Designing a minibinder against RaiA

The target is the ribosome-associated translation inhibitor RaiA, from the Bacteroidota/Chlorobiota group.

Target sequence: MRGINHNLIYHAMSTQFTARHFQPSDHLKQFSLDAVDKLHTFHTDISSIEIVLEPSQEADRPEKADIRVKIPGDFLTATVEEESYEKAVLEAVDLMTRQLRKFKTKHATH

Starting binder sequence: LEEILKLAEEVAESVTKLFINIYLIIAMAGDELAESASGERAEEIRERTEEALDALFRAYNRYREAQQ

Here is the predicted structure of the unmutated complex.
């Protein structure tokens, strides 16, 4: 990234990252932020994103990611449990992208 | 030397962002292909997509381990 993208700056300020009951590495935090940043590329109406990572009660999928997205008139969530937080985040972003596409199609006002 | 290390960090960040983009593009393309297919073809598309994403993710993890 050679220049400053003011849209990316606004989106980063509206994104919150939380890790519960464990200490995330710097890489995991940055990976998670980079992954959810792609949601802004697909939709411009997102006002906030929250990422919550925490251990899961599921023995075979012990790492959970919960992504919460605020858009005009709605609040969307995607929750995924996986073998690693990075995979859980990627799958949660994919699920959120599907929800955002369905929302946009049903509310095609622009 | 310091310039080389800075370039290596920038390349590593770019690799991570590229991986994320490719992963999500494949996931979305697989979803669209499966939605436009029916029955066994849709299930085959989903299975092949999952296999590709798993392989891509493992390759990224191996790349990450090599950077440590």
């Amino acid at each position: 990234m050679r220049g400053i993208n003011h849209n990316l700056i606004y989106h980063a300020m509206s994104t919150q990252f939380t890790a519960r009951h464990f200490q995330p590495s710097d890489h995991l935090k940055q990976f998670s932020l980079d992954a959810v940043d792609k949601l802004h590329t697909f939709h411009t109406d997102i006002s906030s994103i929250e990422i919550v990572l925490e251990p899961s009660q599921e023995a075979d999928r012990p790492e959970k990611a919960d992504i919460r997205v605020k858009i005009p008139g709605d609040f969307l969530t995607a929750t995924v449990e996986e073998e690693s937080y990075e995979k859980a985040v990627l799958e949660a972003v994919d699920l959120m992208t599907r929800q955002l596409r369905k929302f946009k199609t049903k509310h095609a006002t622009h | 030397l310091e310039e080389i290390l800075k370039l290596a960090e920038e390349v590593a960040e770019s690799v991570t962002k590229l991986f994320i983009n490719i992963y999500l593009i494949i996931a979305m393309a697989g979803d669209e292909l499966a939605e436009s297919a029916s029955g066994e073809r849709a299930e085959e598309i989903r299975e092949r997509t999952e296999e590709a994403l798993d392989a891509l993710f493992r390759a990224y993890n191996r790349y990450r381990e090599a950077q440590q």

All the structures and effects on binding described here are computed predictions, not laboratory measurements.

We begin with L24E/A27D, in the binder's first helix. L24 rests against the target's K38, V93 and D94, and A27 also touches D94. Which is predicted to bind more strongly, the mutant or the starting design? The starting design, by far. The mutant cannot be placed reliably on the target, plausibly because it loses a hydrophobic contact and brings negative charges up against D94.

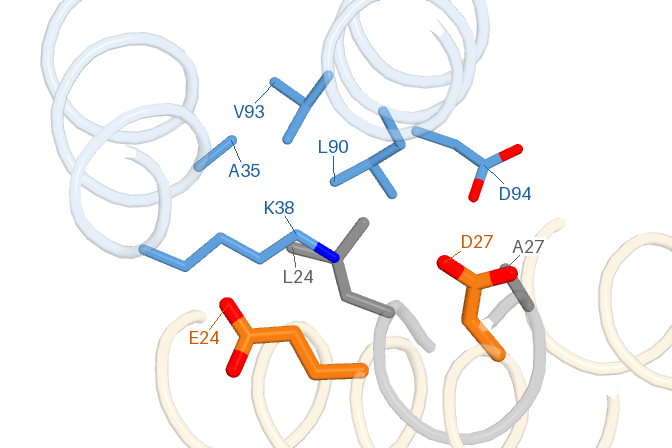
L24E/A27D, with old side chains in gray, new ones in orange, and target residues, including K38, V93 and D94, in blue. Throughout, dashed lines are the polar contacts of just the one model drawn; some don't hold up in repeat predictions, and the text doesn't count them.

In the second helix, Y60 lies against the target's F31, and R64 touches and hydrogen-bonds to the target's H27. Will Y60K/R64A let the binder engage more strongly? No, predicted binding is far weaker. No dependable arrangement emerges, suggesting that the aromatic contact, the hydrogen bond or both help seat this helix.

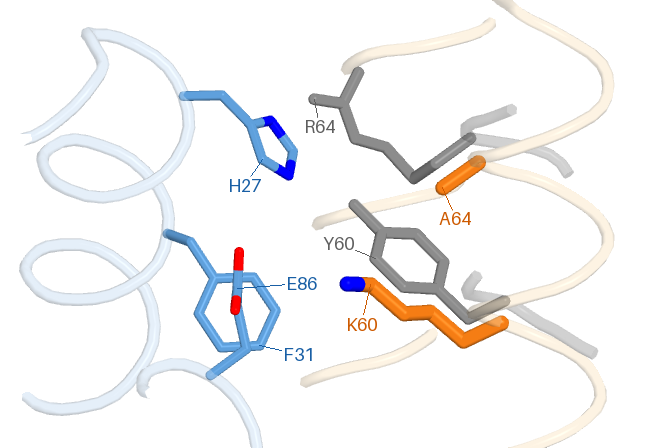
Y60K/R64A beside the target's H27, F31 and E86.

The binder's I20 nestles among the target's F31, D34, A35 and L90, while its E32 grazes the target's R101. What does I20N/E32L do to the interaction? It loosens it greatly in the prediction, leaving the binder's position uncertain. A polar amide in a largely hydrophobic site is the likelier cause, though the swaps are not tested separately.

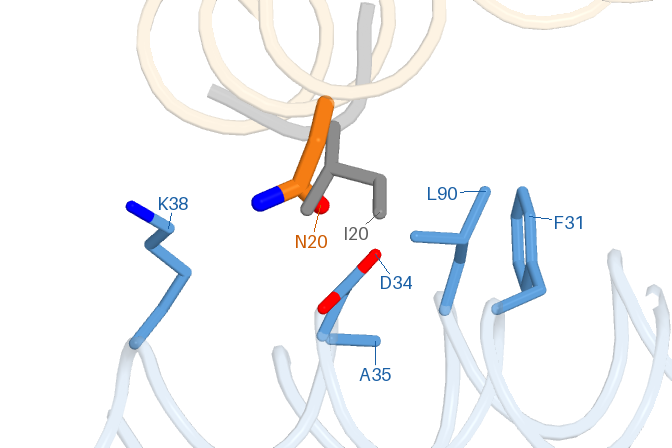
I20N, overlaid on the earlier design's pose, among the target's F31, D34, A35 and L90.

S36A/E50R changes two binder residues that have no lasting contact with the target. Which should bind more strongly, this mutant or the starting design? The mutant is predicted to, and both swaps are carried forward. R50 forms a salt bridge with the target's E91, although the binder's N21 loses its packing against the target's K38. Facing an acid with a positive charge probably explains the gain, but A36, still out of contact, might help by favoring a helix.

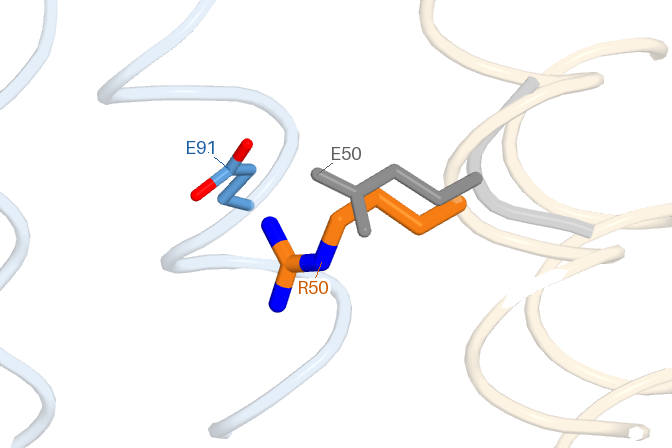
E50R beside the target's E91.

The binder's T16 touches the target's F31, as does I20, which also meets D34, A35 and L90. Will T16N/I20L give a stronger hold? No, the computed hold is much weaker than that of the best design so far. N16 makes no steady contact, L20 keeps its other partners but loses L90, and the binder's A27 comes away from the target's D94. Leucine is about as hydrophobic as isoleucine, so shape may matter here, alongside the contact lost at 16.

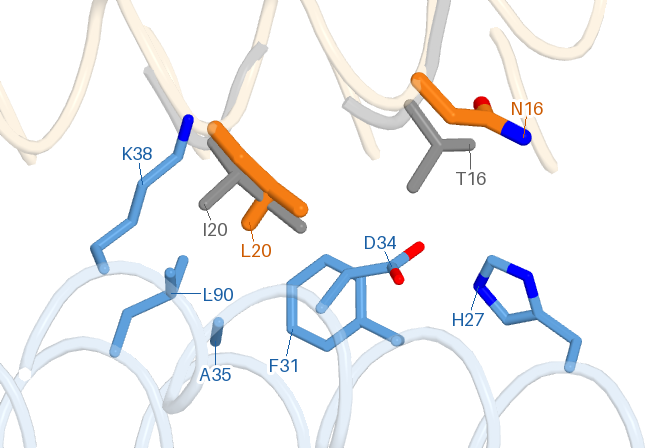
T16N/I20L with the target's F31, D34, A35 and L90.

Now take L5E/D31E. L5 has no regular partner on the target, while D31 lies against the target's R98 in a salt bridge and sits near its acidic D94. Is the mutant or the best design so far the stronger binder? The mutant, by prediction, so we keep both swaps. E5 stays out of contact, and E31 holds R98 without the close approach to D94. The longer side chain may ease repulsion while preserving attraction, though a contribution from E5 cannot be excluded.

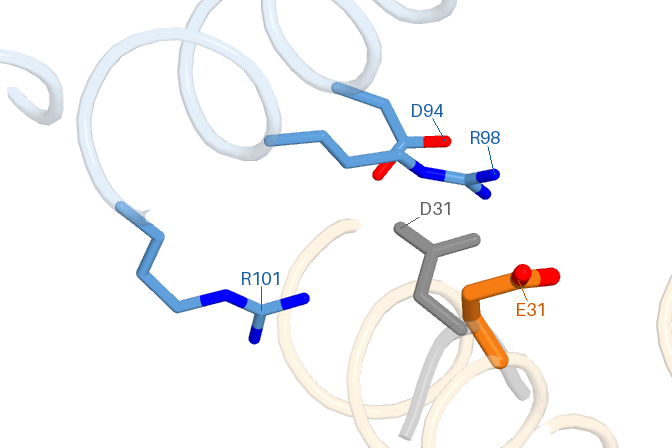
D31E with the target's D94, R98 and R101.

The binder's F19 leans on the target's F31 and L90, and its E31 pairs with the target's R98. What does F19Y/E31A do to the interaction? It is predicted to loosen it. Y19 keeps the same partners, but A31 only brushes R98, and the binder's F57 loses the target's E86 and L90. The missing salt bridge is a likely cost, and the added hydroxyl might disturb nearby packing.

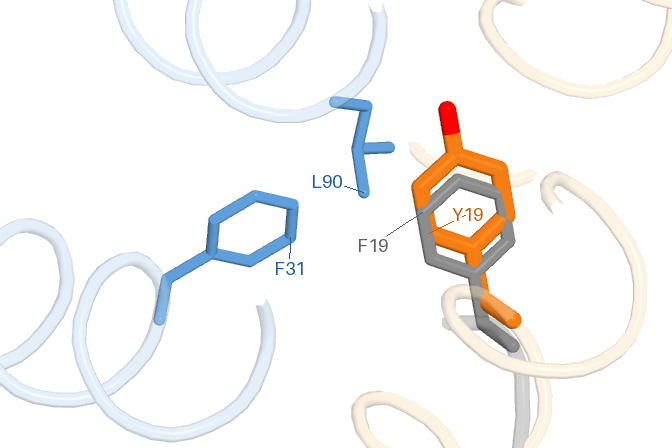
F19Y against the target's F31 and L90.

In V11I/M28L, the binder's V11 has no steady contact, and its M28 touches the target's F42. Which binds more strongly, this mutant or the best design so far? Neither: the predictions look equivalent, and the swaps are not kept. I11 remains off the interface, while L28 touches F42 and the target's R101. Either hydrophobic side chain seems adequate at 28.

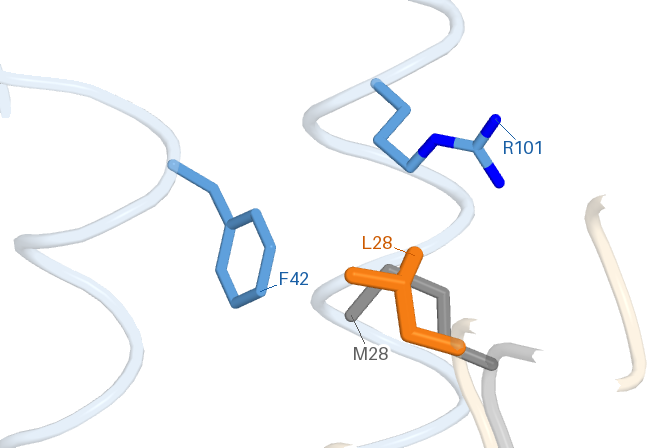
M28L beside the target's F42 and R101.

Return to I20, set among the target's F31, D34, A35 and L90, and add its neighbor N21, which hydrogen-bonds to the target's K38. Will I20Y/N21A strengthen binding? No, it is predicted to weaken it severely, and no trustworthy bound position is found. Tyrosine is probably too bulky for this site, and alanine's side chain cannot make the hydrogen bond.

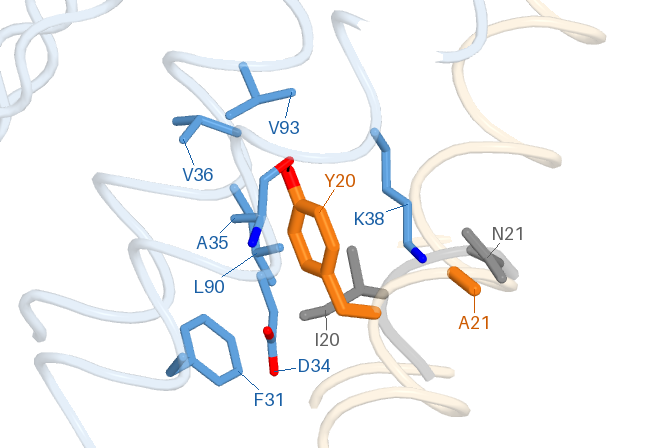
I20Y/N21A among the target's F31, D34, A35, K38 and L90.

Neither E13 nor Y63 of the binder touches the target consistently. What does E13K/Y63W do to the interaction? Nothing notable in the prediction, so the design stays as it is. K13 and W63 find no steady partners either, which probably explains why a reversed charge and a larger ring matter so little.

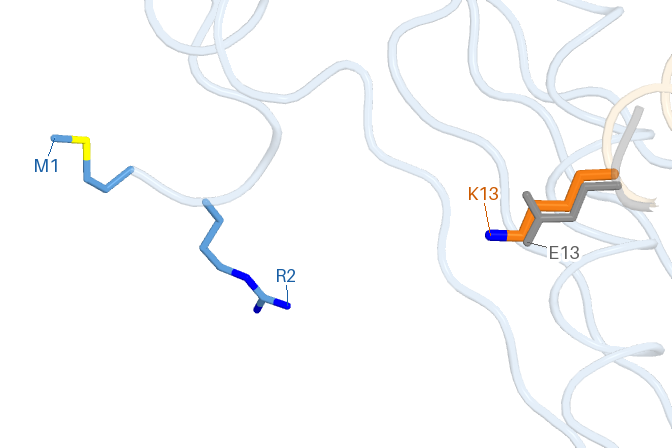
E13K with the target's M1 and R2.

Consider F57Y/R64D. F57 lies across the target's E86, K87 and L90, and R64 hydrogen-bonds to the target's H27. Does the mutant or the best design so far hold on more strongly? The best design so far, by a wide computed margin. Y57 keeps the packing and adds a hydrogen bond to the target's S84, but D64 hardly reaches H27. That points toward the loss of the long arginine, without clearing the tyrosine.

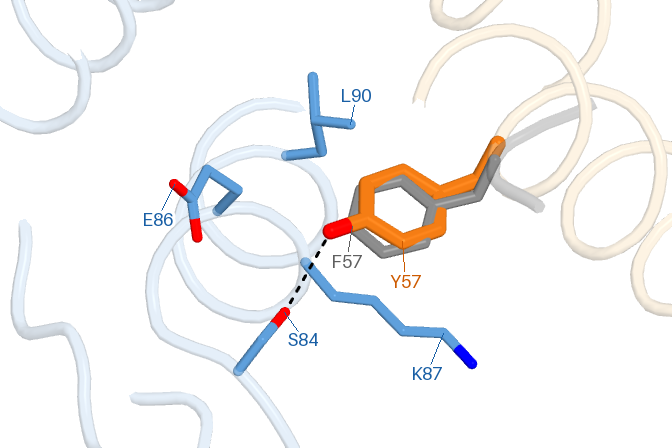
F57Y with the target's S84, E86, K87 and L90.

The binder's K17 rests on the target's D34, and its F57 covers the target's E86, K87 and L90. Will K17N/F57K engage the target more strongly? No, far less strongly in the prediction, which gives no reliable placement. Lysine lacks the ring's broad nonpolar face and may repel K87, while the shorter N17 gives up a positive charge near D34.

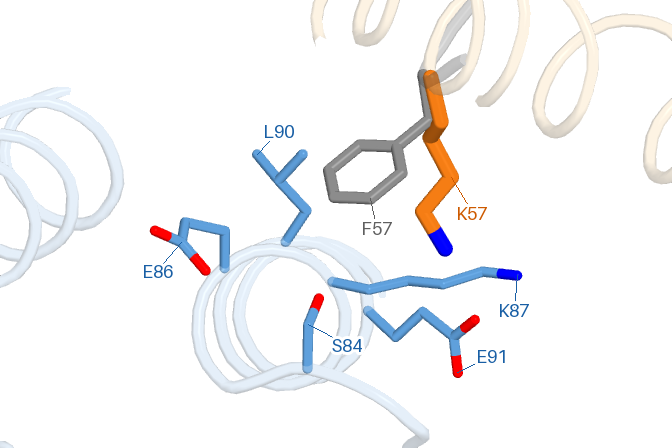
F57K, overlaid on the earlier design's pose, near the target's E86, K87 and L90.

E13W/F57L replaces that same ring, along with the binder's E13, which has no steady partner. What happens to the interaction? It is predicted to loosen sharply. W13 spreads over the target's H27, Q30, F31 and D34 and hydrogen-bonds to D34, whereas L57 retains only K87. New contacts need not mean improvement: these may fail to repay the lost packing at 57, or the tryptophan may itself strain the fit.

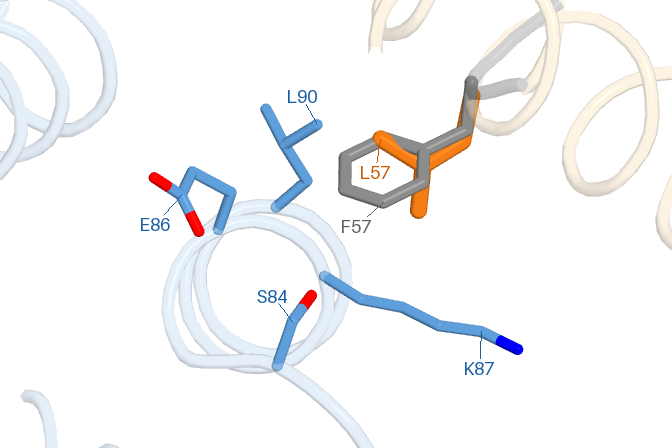
F57L with the target's S84, E86, K87 and L90.

With L24M/R64G, we change the leucine touching the target's K38, V93 and D94 and the arginine bonded to its H27. Which is stronger, the mutant or the best design so far? The prediction heavily favors the best design so far. M24 keeps V93 but trades K38 and D94 for the target's L90, and G64 has no lasting contact. Either change could hurt, and glycine may also destabilize the helix.

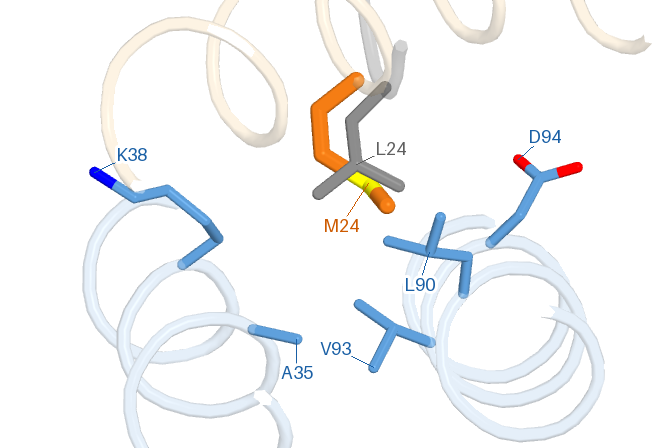
L24M among the target's K38, L90, V93 and D94.

The binder's A27 now only skims the target's D94 and R98, while its Y60 sits on the target's F31. Will A27K/Y60F give stronger binding? No, predicted binding is weaker. K27 touches the target's D94 and forms a salt bridge with its E91, which also gains a hydrogen bond from the binder's Y23. F60 touches the target's H27 and F31. However, the binder's M28 leaves the target's F42, which might outweigh these gains, though the contacts give no clear explanation.

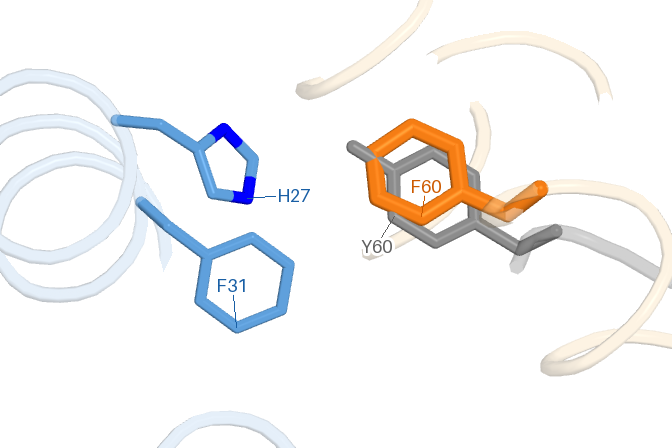
Y60F beside the target's H27 and F31.

A52 and R62, in the binder's second helix, have no regular partners on the target. What does A52M/R62E do to the interaction? It is predicted to hold about as before, and neither swap is carried forward. M52 and E62 make no lasting contact either, so the added bulk and the reversed charge probably leave the interface undisturbed.

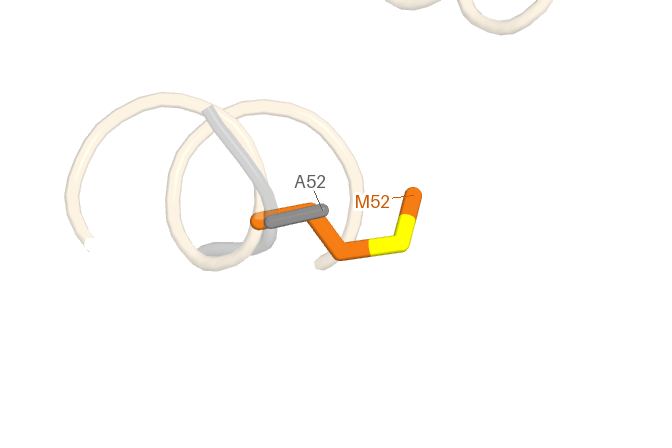
A52M, with no target residue near enough to be drawn.

E13I/T16V alters the binder's E13, which lacks a steady contact, and T16, which touches the target's F31. Which binds more strongly, the mutant or the best design so far? The latter, according to the prediction. I13 finds no partner, and V16 keeps F31 while adding the target's H27. These contacts do not explain the decline.

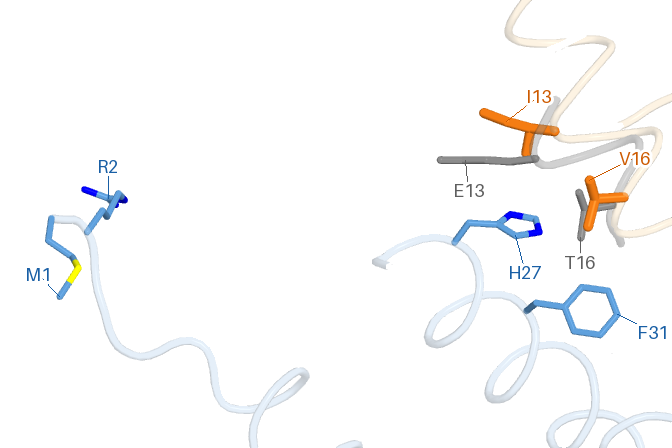
E13I/T16V with the target's M1, R2, H27 and F31.

Next comes E31R/F57Y, at the glutamate paired with the target's R98 and the ring covering its E86, K87 and L90. Will it let the binder engage more strongly? No, predicted binding is weaker. R31 forms a salt bridge with the target's D94 and a hydrogen bond with its T97, but lies against the positive R98. Y57 bonds to the target's S84 and loses L90. Repulsion, lost packing or both may outweigh the new bonds.

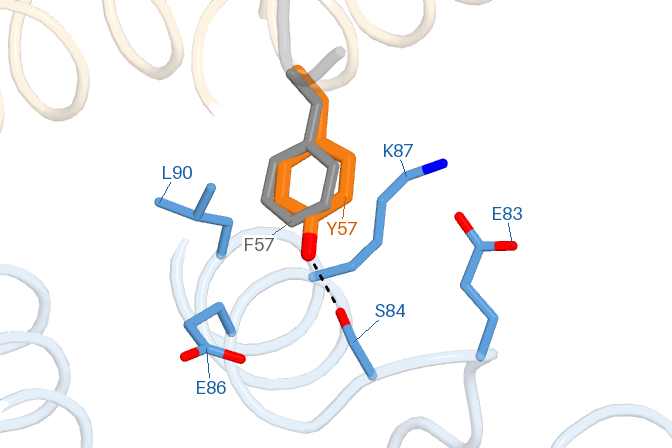
F57Y beside the target's S84, E86, K87 and L90.

The binder's F19 meets the target's F31 and L90, and its L24 meets the target's K38, V93 and D94. What does F19I/L24K do to the interaction? The computed interaction loosens drastically. I19 loses steady contact. K24 hydrogen-bonds to the backbone of the target's A35 and still touches K38, but leaves V93 and D94. The polar bond probably cannot replace the hydrophobic packing given up at both positions.

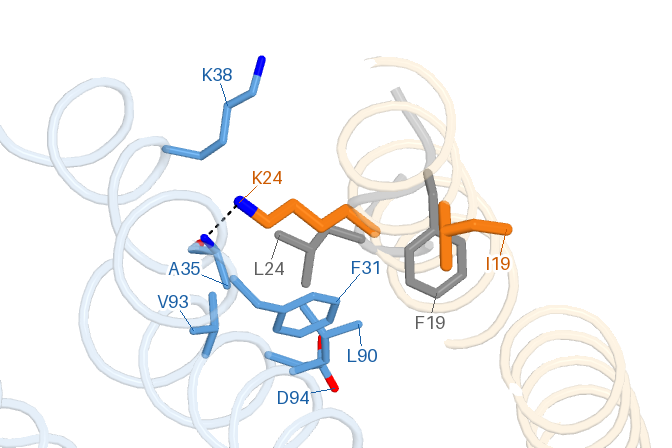
F19I/L24K with the target's F31, A35, K38, L90, V93 and D94.

The best design overall carries L5E/D31E/S36A/E50R. Its interface is modelled with confidence, and it is predicted to bind more strongly than the starting design.

Final binder sequence: LEEIEKLAEEVAESVTKLFINIYLIIAMAGEELAEAASGERAEEIRERTREALDALFRAYNRYREAQQ

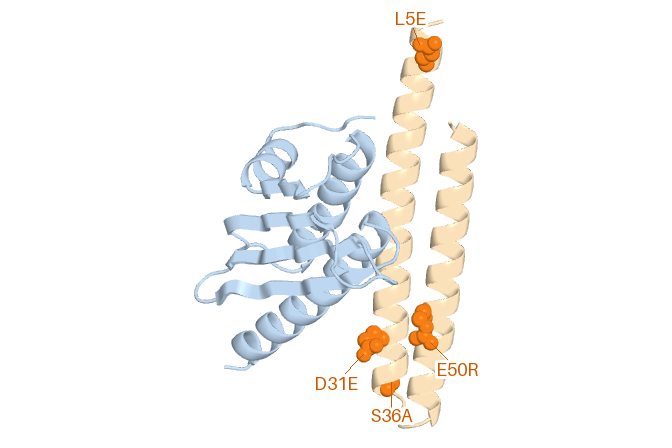
The final complex, with the target in pale blue, the binder in pale orange, and side chains that differ from the start as orange spheres.

So what does RaiA want from a binder? The predictions favor a closely fitted hydrophobic center, with the binder's F19 and I20 on the target's F31 and L90, its L24 against the target's V93, and its F57 across the target's E86, K87 and L90. At one end, they favor keeping the binder's T16 and Y60 on F31 and an arginine at 64 to reach the target's H27. At the other, either methionine or leucine at 28 serves the target's F42.

Around that center, they favor matched charges: arginine at binder position 50 for the target's E91, and glutamate at 31 for its R98. The binder's E32 and D54 also form salt bridges, with the target's R101 and K87 respectively, and its K17 and N21 meet the target's D34 and K38. Since the swaps come in pairs, each position's role is an inference. With that caution, the predictions favor avoiding charged, polar or differently shaped replacements in the center, short side chains at 64, and new contacts gained at the expense of existing packing.